Mutations in a minibinder against Thermus thermophilus translation initiation factor IF-1

The binder covered a face of IF-1 made of β-strands, their connecting loops and the edge of a short helix. This surface mixed a tyrosine and other uncharged side chains with arginines and an aspartate. All structures and binding effects described here were computed, and none was tested by experiment.

Target sequence: MAKEKDTIRTEGVVTEALPNATFRVKLDSGPEILAYISGKMRMHYIRILPGDRVVVEITPYDPTRGRIVYRK

Starting binder, 93 residues: GPEAFLDELDSLESNNELAQFFQAFVVEGLLNGLLSPETQREARKYADVLAEKATEELSEEFFASVRDFIRSFARRNPEEAEELAAALREALQ

Predicted structure:
């Protein structure tokens, strides 16, 4: 059986672009997290700007950091 | 073994590439359950600095420390490093 990963997809709004391809994202649930952008999004020339709505993947074990996987 | 992971690390040509690799390393390590709590705490110290400062503001000594941290992780955790190399290739493609 394939091993299940313990990740959660959730939505938020980018509040700040940070150095080194990271972003501050205010989740709809309230907390603000740090997220990096996936290589697939960079390959598709997707730019992330403050105000953009994004989907991030996080883990319940440390939900303060995640990966941006989709720009709405 | 850890060879694929270390090869990926050694292929990085700039401090900008290293900084971005490290941020992905921390997040992918977390998402895939490959970092011990102790490793997570230590890695976050570097990751927080990299989120707050541009690479031009940081010393070569700092980036040498980042590389040494990653190499030490791979040596102590060869199976985790092998799995993480695969996850990073997928995430960074």
């Amino acid at each position: 059986m394939a091993k299940e990963k313990d990740t959660i997809r959730t939505e938020g709004v980018v509040t700040e672009a940070l150095p080194n391809a990271t972003f501050r994202v205010k989740l709809d649930s309230g907390p603000e997290i740090l997220a990096y952008i996936s290589g697939k999004m960079r390959m598709h020339y997707i730019r992330i700007l403050p105000g953009d709505r994004v989907v991030v993947e996080i883990t319940p074990y440390d939900p303060t950091r995640g990966r941006i996987v989709y720009r709405k | 073994g850890p060879e694929a992971f270390l090869d990926e690390l050694d292929s990085l040509e700039s401090n900008n590439e290293l900084a971005q690799f490290f941020q992905a390393f921390v997040v992918e390590g977390l998402l895939n359950g490959l970092l011990s709590p102790e490793t997570q705490r230590e890695a976050r110290k570097y990751a927080d600095v990299l989120a707050e400062k541009a690479t031009e503001e940081l010393s070569e000594e700092f980036f040498a420390s980042v590389r040494d941290f990653i190499r030490s992780f791979a040596r102590r955790n060869p199976e985790e490093a092998e799995e993480l190399a695969a996850a990073l290739r997928e995430a960074l493609q």

The binder's second helix supplied most of the starting interface. Its A24, V27 and E28 surrounded target Y36, E28 also formed a salt bridge with target R67, and L31 lay against target T7, I58, T59 and R67. From the third helix, R44 and D48 paired with target D62 and R65, respectively. Each variant was compared with the reference, meaning the best design up to that point. Below, residues belong to the binder unless marked as the target's.

The first variant, L to I at position 30, was predicted to be harmless but no better. This second-helix residue still rested on target D62 and now also reached target R65, while E28 lost its packing against target R67. The two similarly sized nonpolar side chains appeared interchangeable, and leucine stayed.

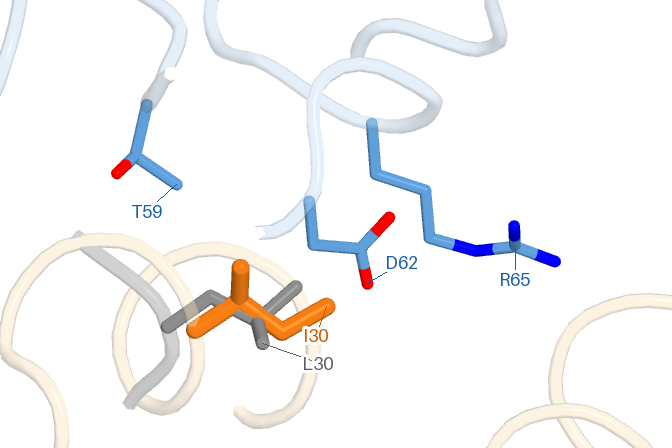
L to I at position 30 near target T59, D62 and R65, with the old side chain in gray, the new in orange and target residues in blue. Each close-up shows one of several predicted models, with close polar atoms joined by dashes; some don't hold up in repeat predictions, and the text doesn't count them.

Changing L to F at position 50, in the third helix, left the ranking about level and was not adopted. Either residue hydrogen-bonded to target N20 through its backbone, which may explain why the side chain mattered little.

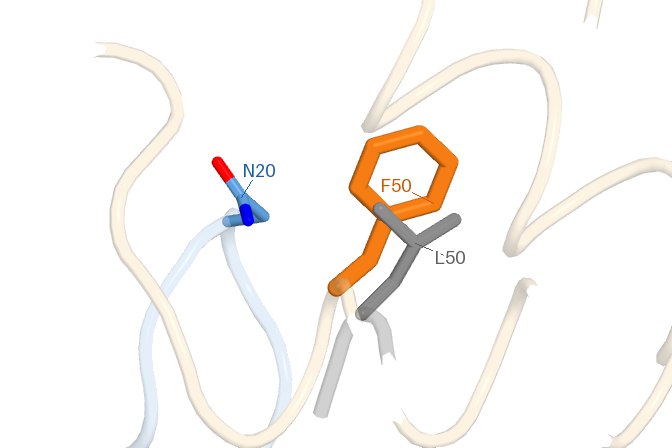
L to F at position 50, beside target N20.

With L to T at position 30, the design ranked worse. Leucine had leaned on target D62, whereas this variant could not be placed reliably on IF-1. Threonine, smaller and more polar, probably offered too little nonpolar surface.

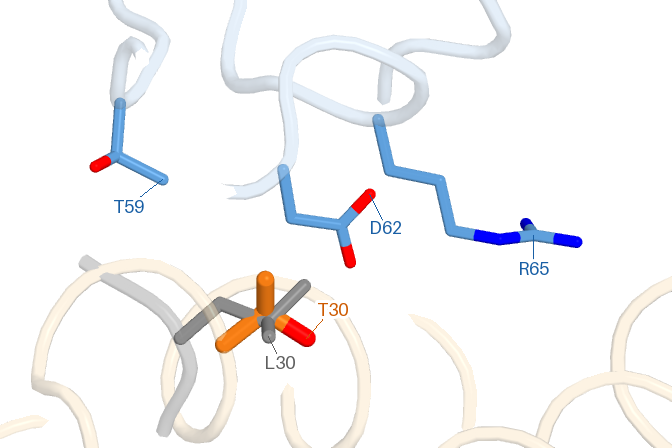
L to T at position 30, with target T59, D62 and R65.

A to E at position 91, in the last helix, brought neither a predicted gain nor a loss. The backbone hydrogen bond to target G39 persisted, and the new residue added a backbone hydrogen bond to target R42 and a salt bridge with target R67. The contacts did not explain the lack of benefit, and alanine was retained.

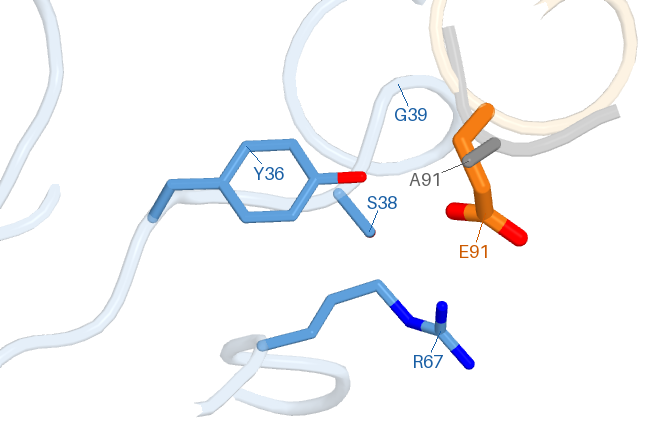
A to E at position 91, with target Y36, S38, G39 and R67.

The mutation Q to T at position 23 was expected to help. Glutamine had lain against target T22, while threonine met target Y36, joining its second-helix neighbors around the ring. A short, branched side chain may have fitted that spot more snugly. Elsewhere, V27 gained contact with target R67 and E83 paired with target K3, although Q20 drew away from target A21. This variant became the reference.

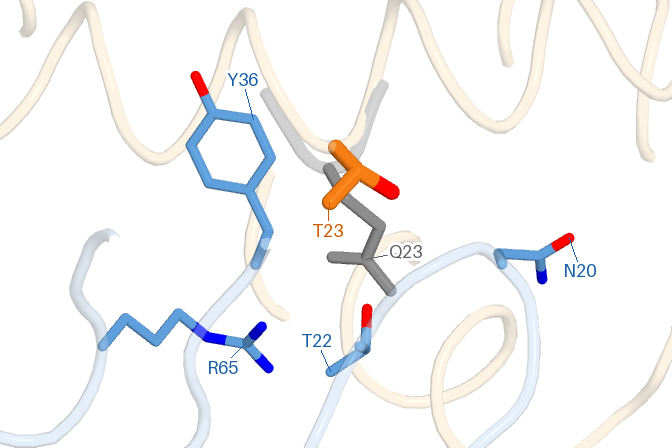
Q to T at position 23, with target N20, T22, Y36 and R65.

L to K at position 30 produced a large predicted loss. Lysine might seem a natural partner for target D62, which leucine had touched, yet no dependable binding arrangement emerged. Nonpolar packing seemed to matter more here than an opposite charge.

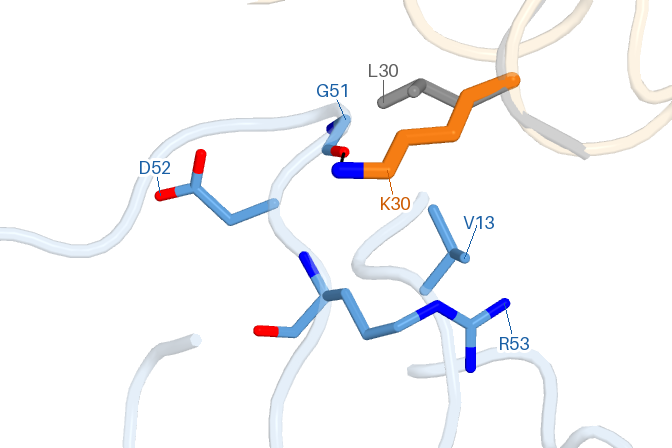
L to K at position 30, with the reference superimposed on the variant and target V13, G51, D52 and R53 drawn.

A variant combining Q to P at position 20 with I to L at position 70 ranked about the same and was set aside. Q20 had only grazed target R42, and proline made no lasting contact. Position 70, in the fourth helix, did not engage the target steadily with either side chain, so there was apparently little to lose at either site.

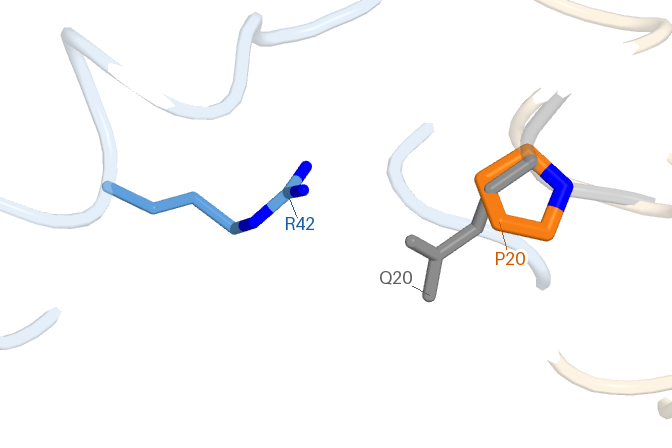
Q to P at position 20, with target R42.

A to M at position 51 was predicted to be very harmful. This third-helix alanine had sat just within reach of target L18, P19 and L34, and with methionine the binder's placement became uncertain. Although those nonpolar neighbors might seem to invite a longer side chain, there may have been no room for one.

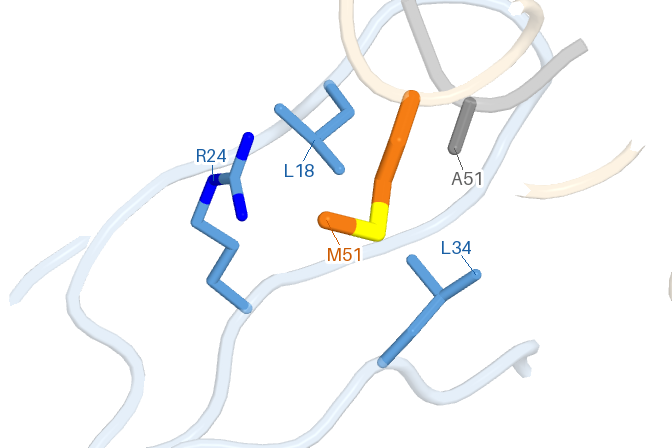
A to M at position 51, with target L18, R24 and L34.

Together, L to I at position 30 and Q to V at position 40 were predicted to be neutral. Isoleucine preserved the contact with target D62. In the third helix, glutamine had only brushed that aspartate, and valine made similarly faint contact with target Y61 and D62. New hydrogen bonds to target K3 came with lost packing on target R67, and the reference was unchanged.

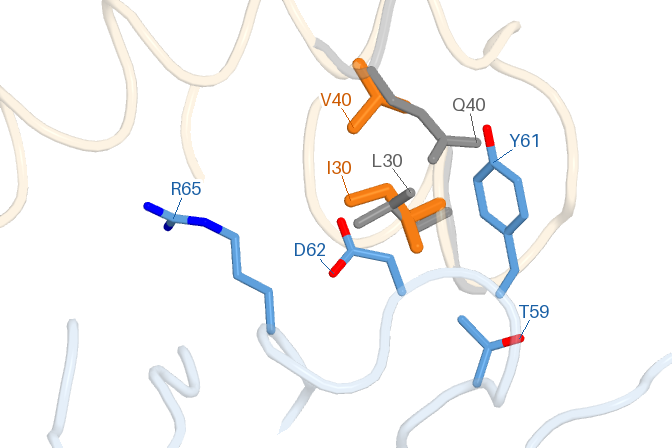
L to I at position 30 and Q to V at position 40, with target T59, Y61, D62 and R65.

The pair E to W at position 28 and L to W at position 34 ranked far worse. E28 had provided a hydrogen bond to target Y36 and a salt bridge to target R67, while L34, in a loop, had touched target K3. The variant gave no trustworthy complex. Losing the glutamate's polar interactions was a plausible cause, but added bulk at either position could also have been responsible.

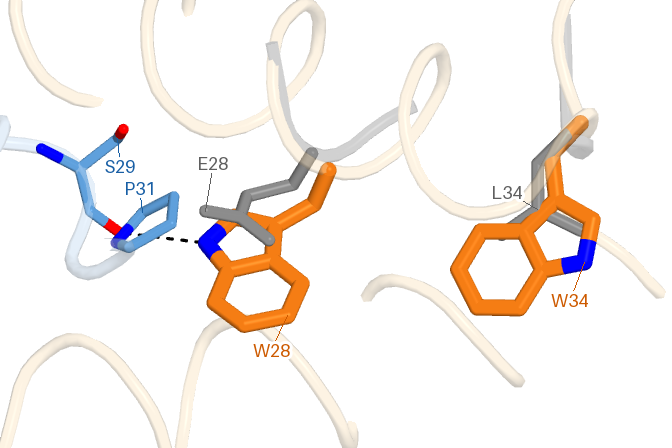
E to W at position 28 and L to W at position 34, with the reference superimposed on the variant and target S29 and P31 drawn.

V to Y at position 27, made with K to G at position 53, was expected to hurt greatly. V27 had nestled against target Y36, G66 and R67, and the loop residue K53 had skimmed target P19 and N20. The mutated binder found no convincing position. Tyrosine may have crowded the center of the interface, or glycine may have loosened the loop; the two effects were not separated.

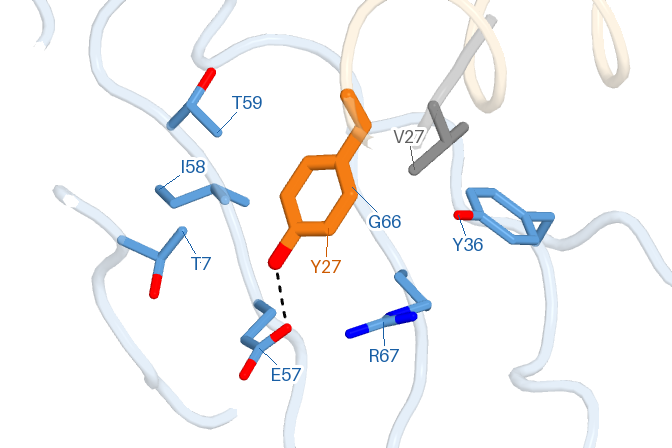
V to Y at position 27, with target T7, Y36, E57, I58, T59, G66 and R67.

At the binder's C-terminus, Q to D at position 93 made no appreciable difference to the ranking and was not kept. Light contacts with target G39 and M43 became firmer, but the salt bridges from R44 to target D62 and from E83 to target K3 disappeared. Gains and losses may have canceled.

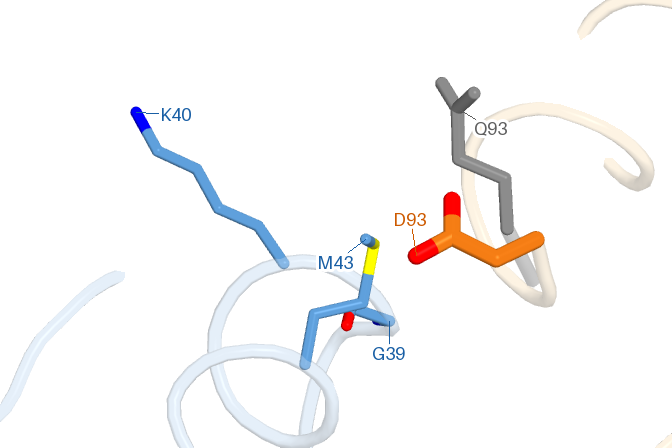
Q to D at position 93, with target G39, K40 and M43.

Combining L to I at position 30 with A to E at position 47 gave a predicted gain. Alanine, in the third helix, had scarcely reached target R65, whereas the longer, negatively charged glutamate formed a salt bridge with it. I30 and V27 also packed against that arginine, while R44 lost its pairing with target D62. The earlier neutral results with isoleucine suggested a role for glutamate, but it was never tried alone. Both mutations entered the reference.

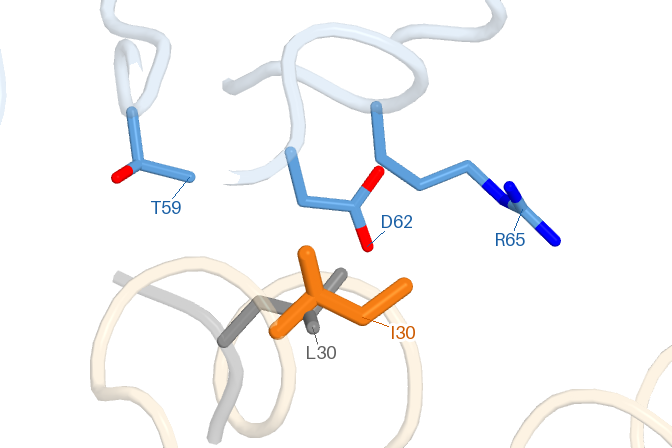
L to I at position 30 in the double variant, with target T59, D62 and R65.

I to W at position 30 ranked far worse. Tryptophan kept the contacts with target D62 and R65, added target M1 and T64, and hydrogen-bonded to the backbone of target D62. However, A19 parted from target N20 and L31 from target T59. The large ring may have made its local contacts at the expense of how the whole helix sat.

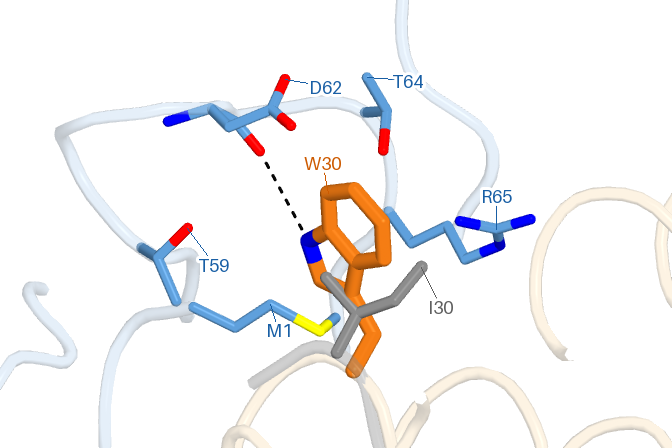
I to W at position 30, with target M1, T59, D62, T64 and R65.

Q to R at position 40 was predicted to be slightly helpful. Where glutamine had made only glancing contact with target D62, arginine formed a salt bridge, and no other contacts changed. Its length and positive charge likely suited an aspartate no longer paired with R44. The mutation was carried into the reference.

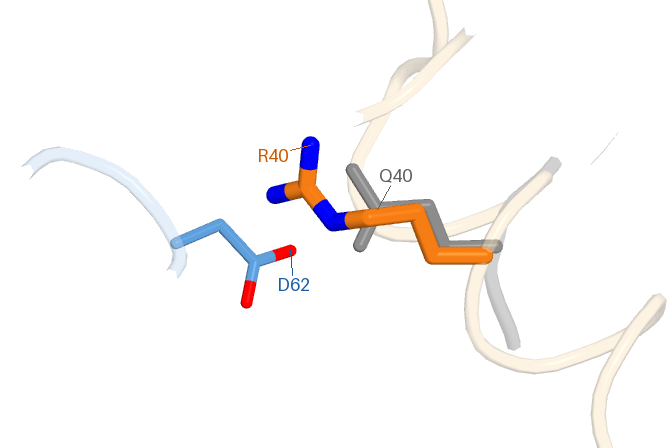
Q to R at position 40, with target D62.

A large predicted loss followed from A to W at position 24. Both side chains lay against target Y36, but with tryptophan, T23 lost that ring and L31 lost target T7 and T59. Despite a new salt bridge from E52 to target R24, the extra bulk appeared to keep the second helix from sitting closely.

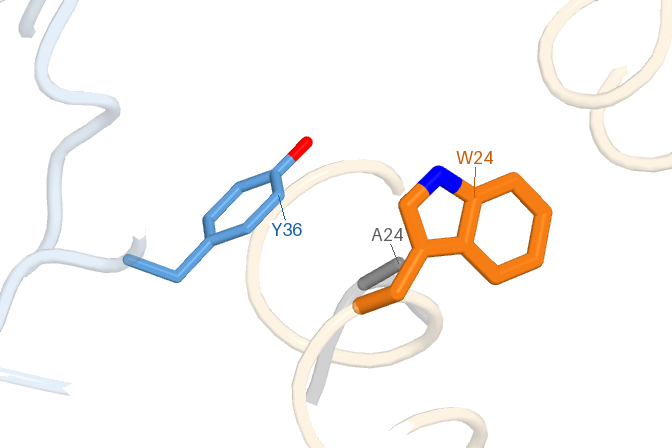
A to W at position 24, with target Y36.

I to E at position 30 was expected to hurt severely. Isoleucine had packed against target D62 and R65, and the glutamate variant had no well-defined placement. Repulsion from the aspartate was possible, but because lysine and threonine had also ranked worse, loss of nonpolar packing was the more general explanation.

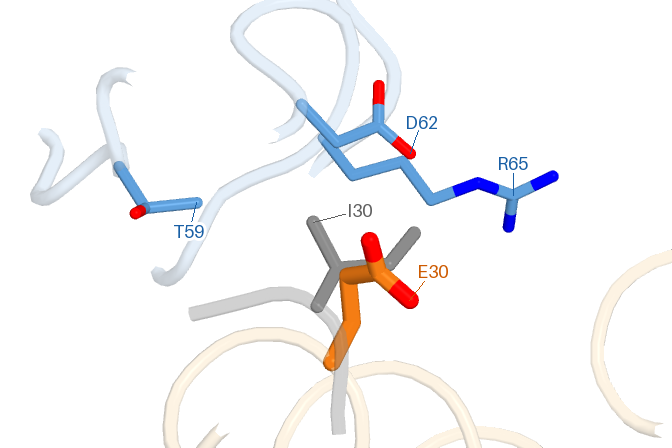
I to E at position 30, with target T59, D62 and R65.

The best design carried Q to T at position 23, L to I at position 30, Q to R at position 40 and A to E at position 47. It ranked far better than the starting binder, and its interface was predicted with confidence.

Final sequence: GPEAFLDELDSLESNNELAQFFTAFVVEGILNGLLSPETRREARKYEDVLAEKATEELSEEFFASVRDFIRSFARRNPEEAEELAAALREALQ

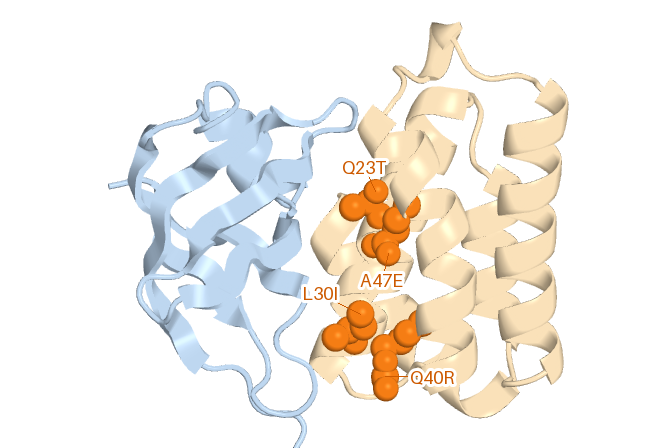
The final complex, with IF-1 in pale blue, the binder in pale orange and side chains that differ from the start as orange spheres.

Overall, the predictions favored a helix lying closely across target Y36, with compact side chains at binder positions 23, 24 and 27. Along that helix, E28 linked target Y36 and R67, L31 covered target T7, I58, T59 and R67, and position 30 did best with a medium-sized aliphatic residue, leucine or isoleucine, despite its charged neighbors. Complementary charges were favored on the adjacent helix, with R40 facing target D62 and E47, introduced alongside I30, facing target R65. Mutations at positions 20, 50, 70, 91 and 93 offered no predicted advantage. The predictions argued against polar, charged or very large residues at position 30, against bulk at positions 24 and 51 and, less certainly because they came in paired mutations, against large aromatic residues at positions 27 and 28.